# Designing a nanobody against ribosomal protein bS20

The target is bS20, a protein of the small subunit of the bacterial ribosome, and the binder is a nanobody (VHH) of 125 residues.

Target sequence: MATHRSAEKRDRQNKKRRARNAAVKSQTKTEIKKVLAAVESKDGESSERALKAAVRVIKKAASKGVYHKNNASRKVSRLTRKVAALKKA

Starting design: QVQLVESGGGSVQAGGSLRLSCAASGKTSSVEAYGWFRQAPGKEREGVAALLPDFGVTYYADSVKGRFTVSLDNAKNTVYLQMNSLKPEDTALYYCAALGDLRSFPLNPGEYDYWGQGTQVTVSA

The predicted pose of the binder on its target:
């Protein structure tokens, strides 16, 4: 039977997991913003580098369950199209 | 087409708070960014805050960072602007706007295709 101290331990672990998931979301948003800024500057090489970093972080976040895989695929697809459109300009 | 209706404006003393609402309807699934803009008498319309629903990212003008928060309730298709620690300089007509294809900085009013009618915010000293 779980004790009061076991419930407190589980509560502390849940708070740590929520903080780590929030950090992963924050990092993902930071990398996405870098792609959008590079595309705004019309810098094709910086956009490609930023895209690769963002895709890696988005896919890693999905593997950790922070985003559903369909949500992650949509994010990747939208960013990829923006960078591709820049190269065709 | 996207229709936008703002509400929540009013008068408040400096240091107070207001929450603006922007009810979006129509083809809202096509919206890439929602933005809040403001225009004071004799000034150019300026970006205040923006939210990109698919990415979950937000942008803020430097003058409002830490005081204003933009958010979206997807179930209601309603964008909010929580304005705290209001200053007389925040007095303006506030507009909600939406765009479908973000090509530059999301606080740039020239990017936005759809606009609400505006709601007045007045902050007394």
């Amino acid at each position: 039977m779980a004790t009061h101290r076991s419930a407190e331990k589980r509560d502390r672990q849940n708070k740590k997991r929520r903080a780590r998931n929030a950090a992963v979301k924050s990092q993902t948003k930071t990398e996405i913003k870098k792609v959008l800024a590079a595309v705004e500057s019309k810098d094709g090489e910086s956009s490609e580098r930023a895209l690769k970093a963002a895709v890696r972080v988005i896919k890693k976040a999905a593997s950790k369950g922070v985003y559903h895989k369909n949500n992650a695929s949509r994010k990747v697809s939208r960013l990829t199209r923006k960078v591709a459109a820049l190269k065709k300009a | 087409q996207v229709q936008l209706v703002e509400s929540g404006g009013g008068s408040v003393q400096a240091g107070g708070s207001l929450r603006l609402s922007c009810a979006a309807s129509g083809k809202t699934s096509s919206v890439e960014a929602y933005g809040w803009f403001r225009q004071a008498p004799g000034k150019e319309r300026e970006g205040v805050a923006a939210l990109l629903p698919d990415f979950g990212v937000t942008y803020y003008a430097d003058s409002v960072k830490g005081r204003f928060t933009v958010s979206l309730d997807n179930a209601k298709n309603t964008v909010y602007l929580q304005m705290n620690s209001l200053k007389p300089e925040d007095t303006a007509l506030y507009y909600c706007a939406a765009l479908g294809d973000l090509r530059s900085f999301p606080l740039n009013p020239g990017e936005y295709d759809y606009w609400g009618q505006g709601t007045q915010v007045t902050v007394s000293a």

Positions are numbered sequentially along each chain, not by an antibody numbering scheme. All structures and outcomes here come from computer models, and none has been checked in the laboratory.

The starting design sits against a helical, largely positive face of the target, mainly through CDR2. Binder D54 forms a salt bridge with target R78, F55 nestles among target I32, K75, R78 and L79, and binder residues 56 to 59 run past target K29 and K33. Binder E32 in CDR1 and L102 in CDR3 both meet target K82. This design is the current lead as the rounds begin.

## F to Y at position 105

What happens when binder F105, a CDR3 residue that only grazes target E40, becomes Y?

The variant ranks about level with the starting design, which remains the current lead. Y105 makes a backbone hydrogen bond with E40, but that brings no clear predicted gain. A bond at the edge of an interface may do little more than replace one to water.

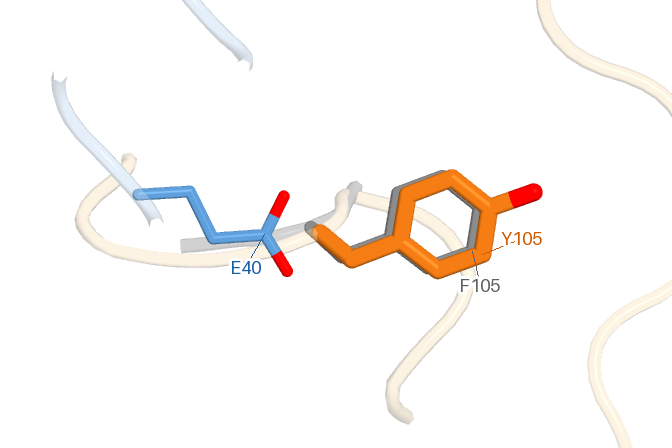
F to Y at binder position 105 near target E40, with the old side chain in gray, the new one in orange and target residues in blue. Dashes in these pictures mark polar contacts in a single prediction; only those that persist from model to model count as bonds in the text.

## S to G at position 104

The neighboring binder residue, S104, also makes only glancing contact with target E40. How does the design fare with G here?

Predicted affinity increases, and the variant becomes the current lead. G104 touches E40 just as lightly, so the contacts do not explain the gain. Glycine allows backbone angles that other residues resist, which may help CDR3 settle.

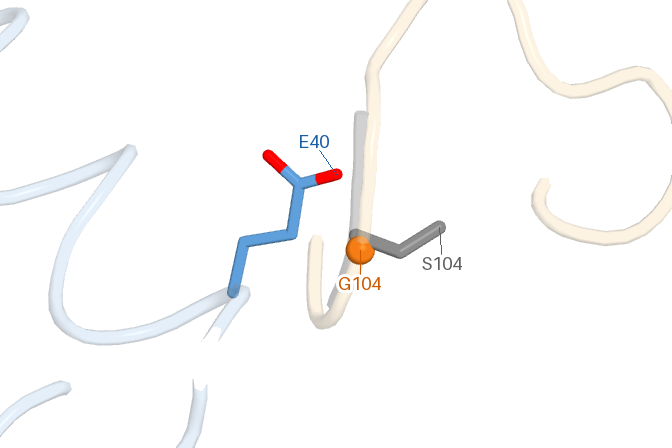
S to G at binder position 104, with target E40.

## Y to H at position 59

Binder Y59 in CDR2 lies against target K33. What does the smaller ring of H do in its place?

It ranks far lower than the current lead and is dropped. H59 keeps no stable contact with the target. A tyrosine ring can cover the hydrocarbon stretch of a lysine, and the smaller, more polar histidine probably does this poorly.

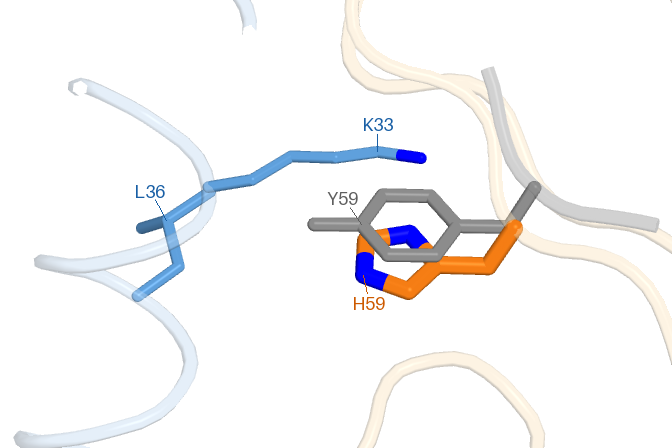
Y to H at binder position 59, with target K33 and L36.

## G to A at position 104

What follows from adding a methyl group to binder G104, which brushes target E40, to make A?

The variant underperforms in silico, so G stays. A104 has the same faint contact with E40. Since both S and A trail G, the likely preference is for a loop position with no side chain at all.

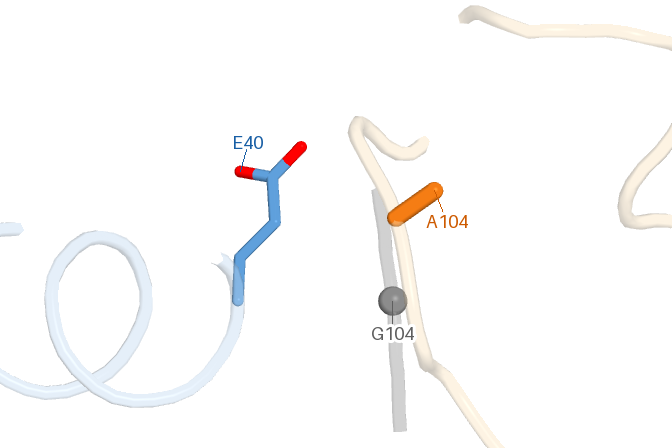
G to A at binder position 104, with target E40.

## Y to Q at position 59

How does Q, flexible and polar, compare with binder Y59, whose ring rests on target K33?

Predicted affinity decreases sharply, and the replacement is discarded. The model cannot place this variant on the target with confidence, so its contacts are unknown. Glutamine can form hydrogen bonds but lacks the broad, flat face that seems to suit K33.

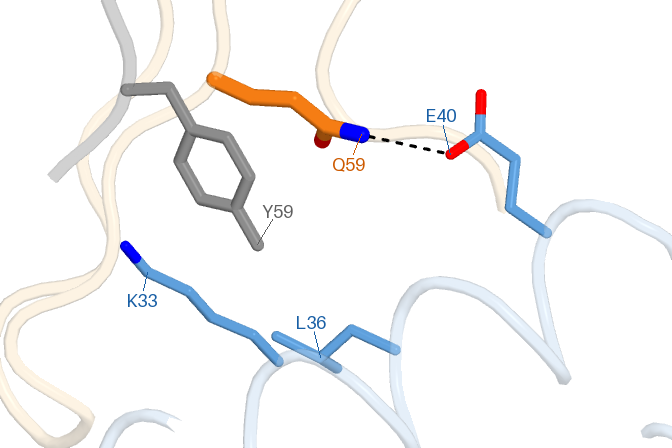
Y to Q at binder position 59, with target K33, L36 and E40.

## Y to W at position 59

What if the binder's contact with target K33 is handed from Y59 to the larger ring system of W?

This design also falls far below the current lead, with no dependable binding arrangement, and Y is retained. An aromatic face alone is apparently not enough. Tryptophan may be the wrong size or shape for the space.

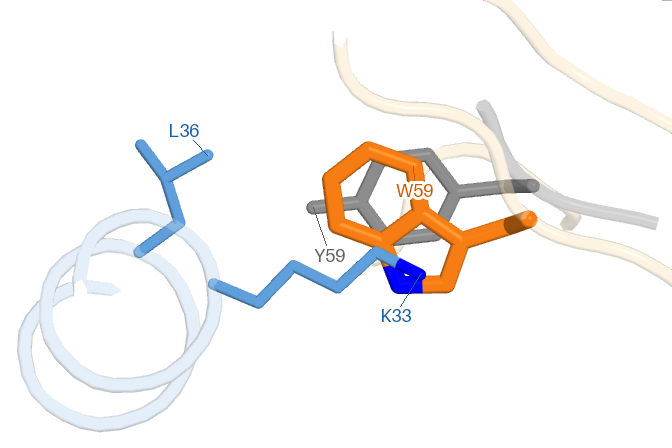
Y to W at binder position 59, with target K33 and L36.

## D to E at position 54

Binder D54 in CDR2 lies against target R78, forms a salt bridge with it and has a backbone hydrogen bond to target K75. What is the effect of lengthening it to E?

The variant outperforms the current lead in silico and takes its place, with G104 carried along. E54 keeps those interactions, adds a salt bridge with target R74 and now lies against R74 and K75 as well. The longer side chain probably reaches more of this cluster, though charge and surface contact cannot be separated in this round.

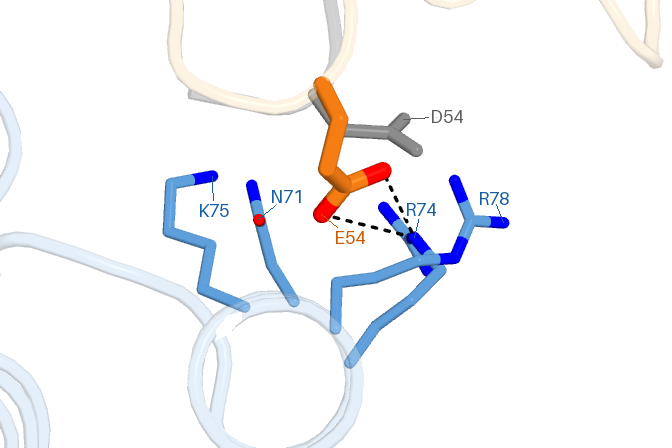
D to E at binder position 54, with target N71, R74, K75 and R78.

## E to K at position 54

Binder E54 touches target R74, K75 and R78 and pairs with both arginines. How does the design respond to K, which has the opposite charge?

The replacement is expected to reduce affinity greatly and is not kept. No reliable complex emerges. Placing a positive charge among three positive target residues most likely causes repulsion.

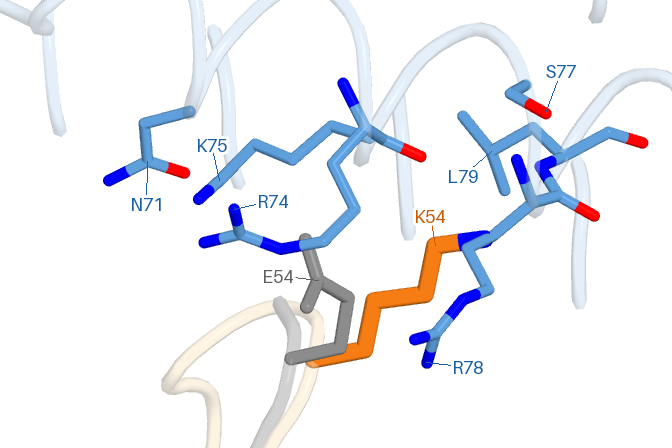
E to K at binder position 54, laid onto the earlier design's pose, with target N71, R74, K75, S77, R78 and L79.

## F to Y at position 55

Binder F55 in CDR2 sits among target I32, K75, R78 and L79. What difference does the added hydroxyl of Y make?

The design ranks much lower, and F stays. Its position on the target becomes uncertain. I32, L79 and the hydrocarbon stems of K75 and R78 appear to form a nonpolar pocket, where a hydroxyl could be crowded or left without a partner.

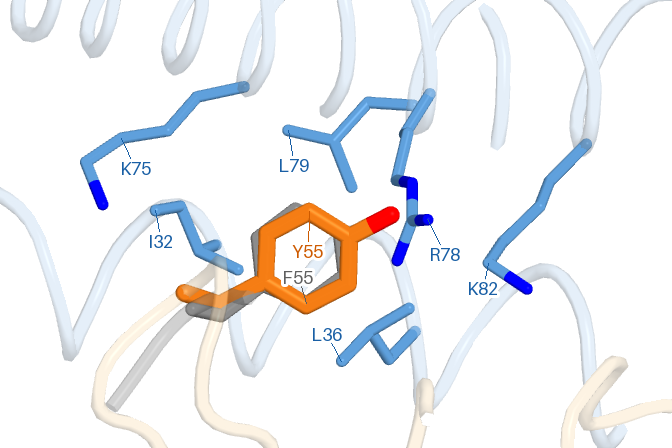
F to Y at binder position 55, with target I32, L36, K75, R78, L79 and K82.

## E to W at position 32

In CDR1, binder E32 forms a salt bridge with target K82. What comes of exchanging it for W?

Predicted affinity drops steeply, and the current lead stands. The model finds no convincing way to seat the variant. Tryptophan both removes the negative charge and adds bulk, and either could be responsible.

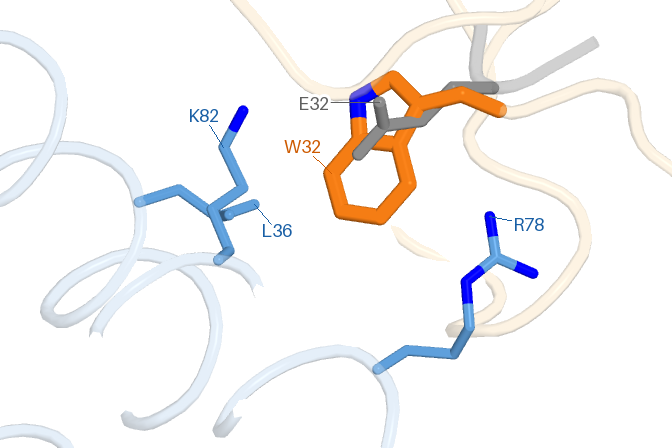
E to W at binder position 32, with target L36, R78 and K82.

## Y to F at position 59

Binder Y59 still rests on target K33. What happens with F, which has the same ring without the hydroxyl?

It underperforms by a wide margin in silico, yields no trustworthy pose and is set aside. With H, Q, W and F all far behind, this position seems to need both the ring and the hydroxyl of tyrosine. The modelled contacts do not reveal what the hydroxyl contributes.

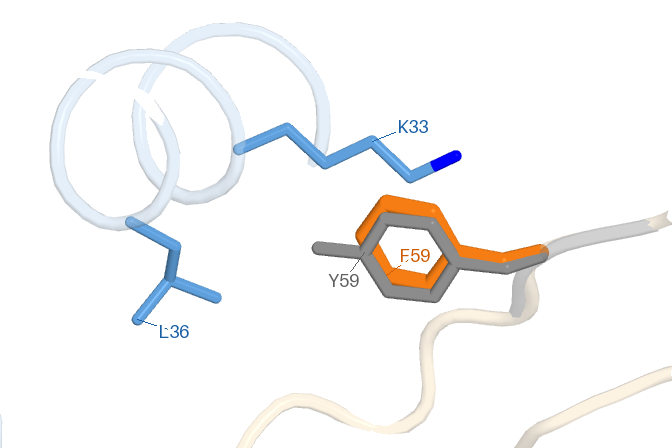
Y to F at binder position 59, laid onto the earlier design's pose, with target K33 and L36.

## G to Y at position 56

Binder G56 in CDR2 makes a backbone hydrogen bond with target K29. How does Y perform here?

It ranks lower than the current lead, which keeps its G. The hydrogen bond is gone, and Y56 only skims K29. A large side chain may prevent the backbone from approaching as closely.

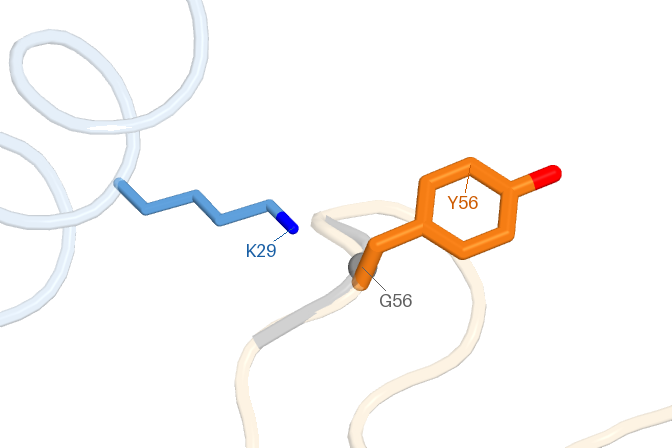
G to Y at binder position 56, with target K29.

## G to R at position 56

And what if binder G56, with its backbone bond to target K29, becomes the long, positive R?

Predicted affinity decreases, so this replacement is also left behind. R56 scarcely meets K29, and the salt bridge between binder E54 and target R78 disappears too. Charge repulsion may contribute, but neutral Y loses the same hydrogen bond, which suggests that bulk or the loss of glycine's flexibility is the shared cause.

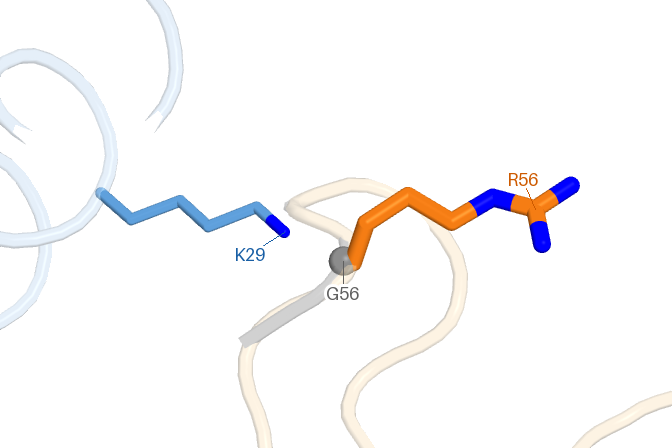
G to R at binder position 56, with target K29.

## E to L at position 54

Binder E54 lies against target R74, K75 and R78, with salt bridges to both arginines and a backbone hydrogen bond to K75. What does nonpolar L do there?

This replacement is expected to enhance affinity, and the variant becomes the current lead. L54 gives up the salt bridges but keeps the hydrogen bond and the contact with all three residues. Meanwhile, binder E32 gains a salt bridge with R78.

Leucine probably suits the hydrocarbon stems of these residues and costs less to take out of water, while E32 supplies a partner for R78. Taken together, D, E, K and L suggest that this position benefits from covering the stems and needs no negative charge, but tolerates a positive one poorly.

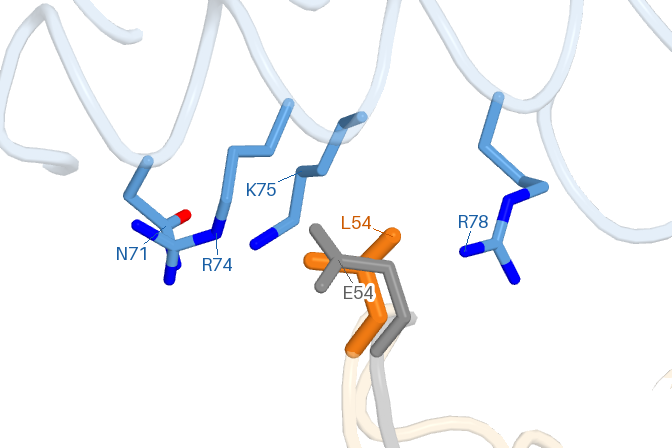
E to L at binder position 54, with target N71, R74, K75 and R78.

## F to H at position 105

In the current lead, binder F105 rests against target E40. How does the smaller, more polar H compare?

The variant ranks far lower and is not adopted. Its binding geometry cannot be modelled with confidence. Y was tolerated here in the starting design, so the six-membered ring shared by F and Y may matter, either at the interface or in supporting CDR3.

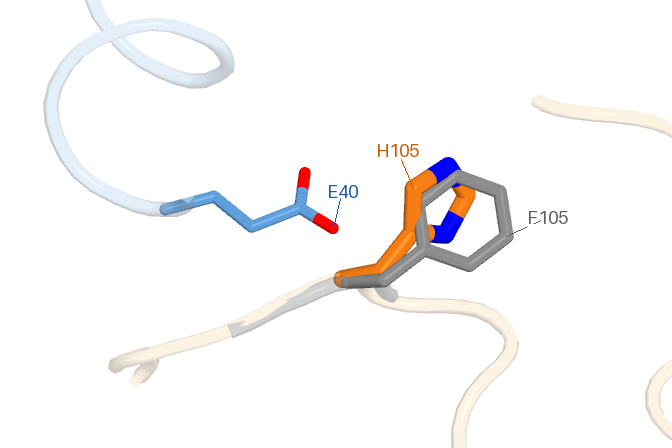
F to H at binder position 105, laid onto the earlier design's pose, with target E40.

## F to R at position 55

Binder F55 now touches target L36 as well as I32, K75, R78 and L79. What is the result of putting R in its place?

Predicted affinity falls a long way, no credible pose is found, and F is kept. Arginine would bring a positive charge into a nonpolar pocket bordered by K75 and R78. Like the result with Y, this suggests that the pocket disfavors polar groups.

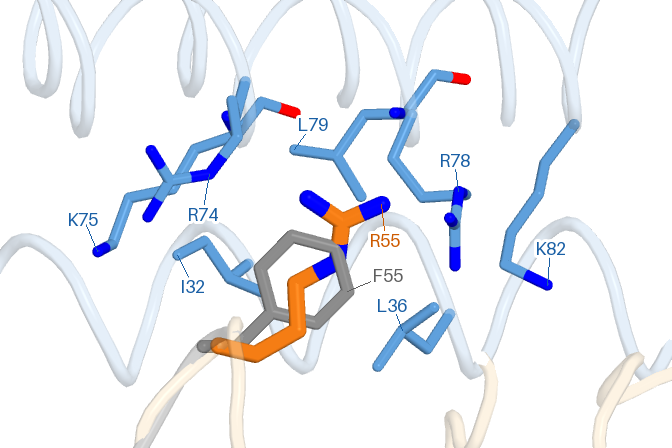
F to R at binder position 55, laid onto the earlier design's pose, with target I32, L36, R74, K75, R78, L79 and K82.

## The final design

The best design overall carries two replacements: S to G at position 104, and D to L at position 54, reached by way of E. It ranks far higher than the starting design, and its interface is predicted with confidence. That interface also includes a salt bridge between binder D101 and target K82.

Final design: QVQLVESGGGSVQAGGSLRLSCAASGKTSSVEAYGWFRQAPGKEREGVAALLPLFGVTYYADSVKGRFTVSLDNAKNTVYLQMNSLKPEDTALYYCAALGDLRGFPLNPGEYDYWGQGTQVTVSA

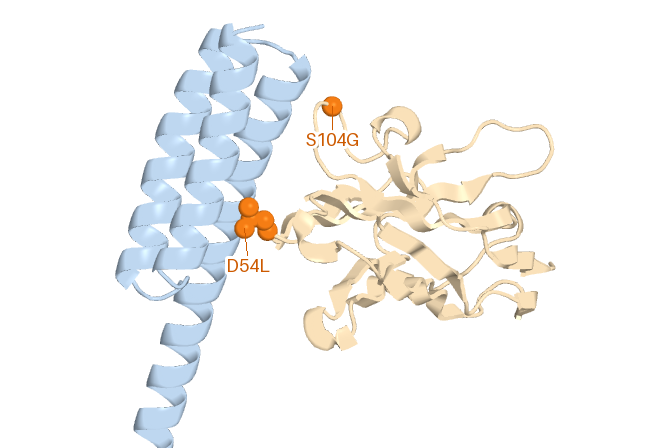
The whole final complex, with the target in pale blue, the binder in pale orange and side chains that differ from the start as orange spheres.

## What this target wants from a binder

The predictions favor an interface carried by CDR2. Binder position 55 does best with nonpolar F among target I32, L36, K75, R78 and L79, and position 54 with L across target R74, K75 and R78. Glycine at binder position 56 preserves the backbone bond to target K29, and position 59 prefers Y against target K33. Between them, binder V57 and T58 add contacts with these lysines, though neither was varied.

Around this core, the models favor E at binder position 32, paired with target R78 and K82, while binder D101 and L102 also engage K82. Near target E40, they favor G at binder position 104 and F at 105, where Y was comparable in the starting design.

The predictions argue against positive charge at binder positions 54 to 56, polar groups at 55, large side chains at 56, W at 32, H at 105, and even close relatives of Y at 59. Although this face of the target is rich in positive charge, its lysines and arginines also offer nonpolar surface, and the best modelled design makes use of both.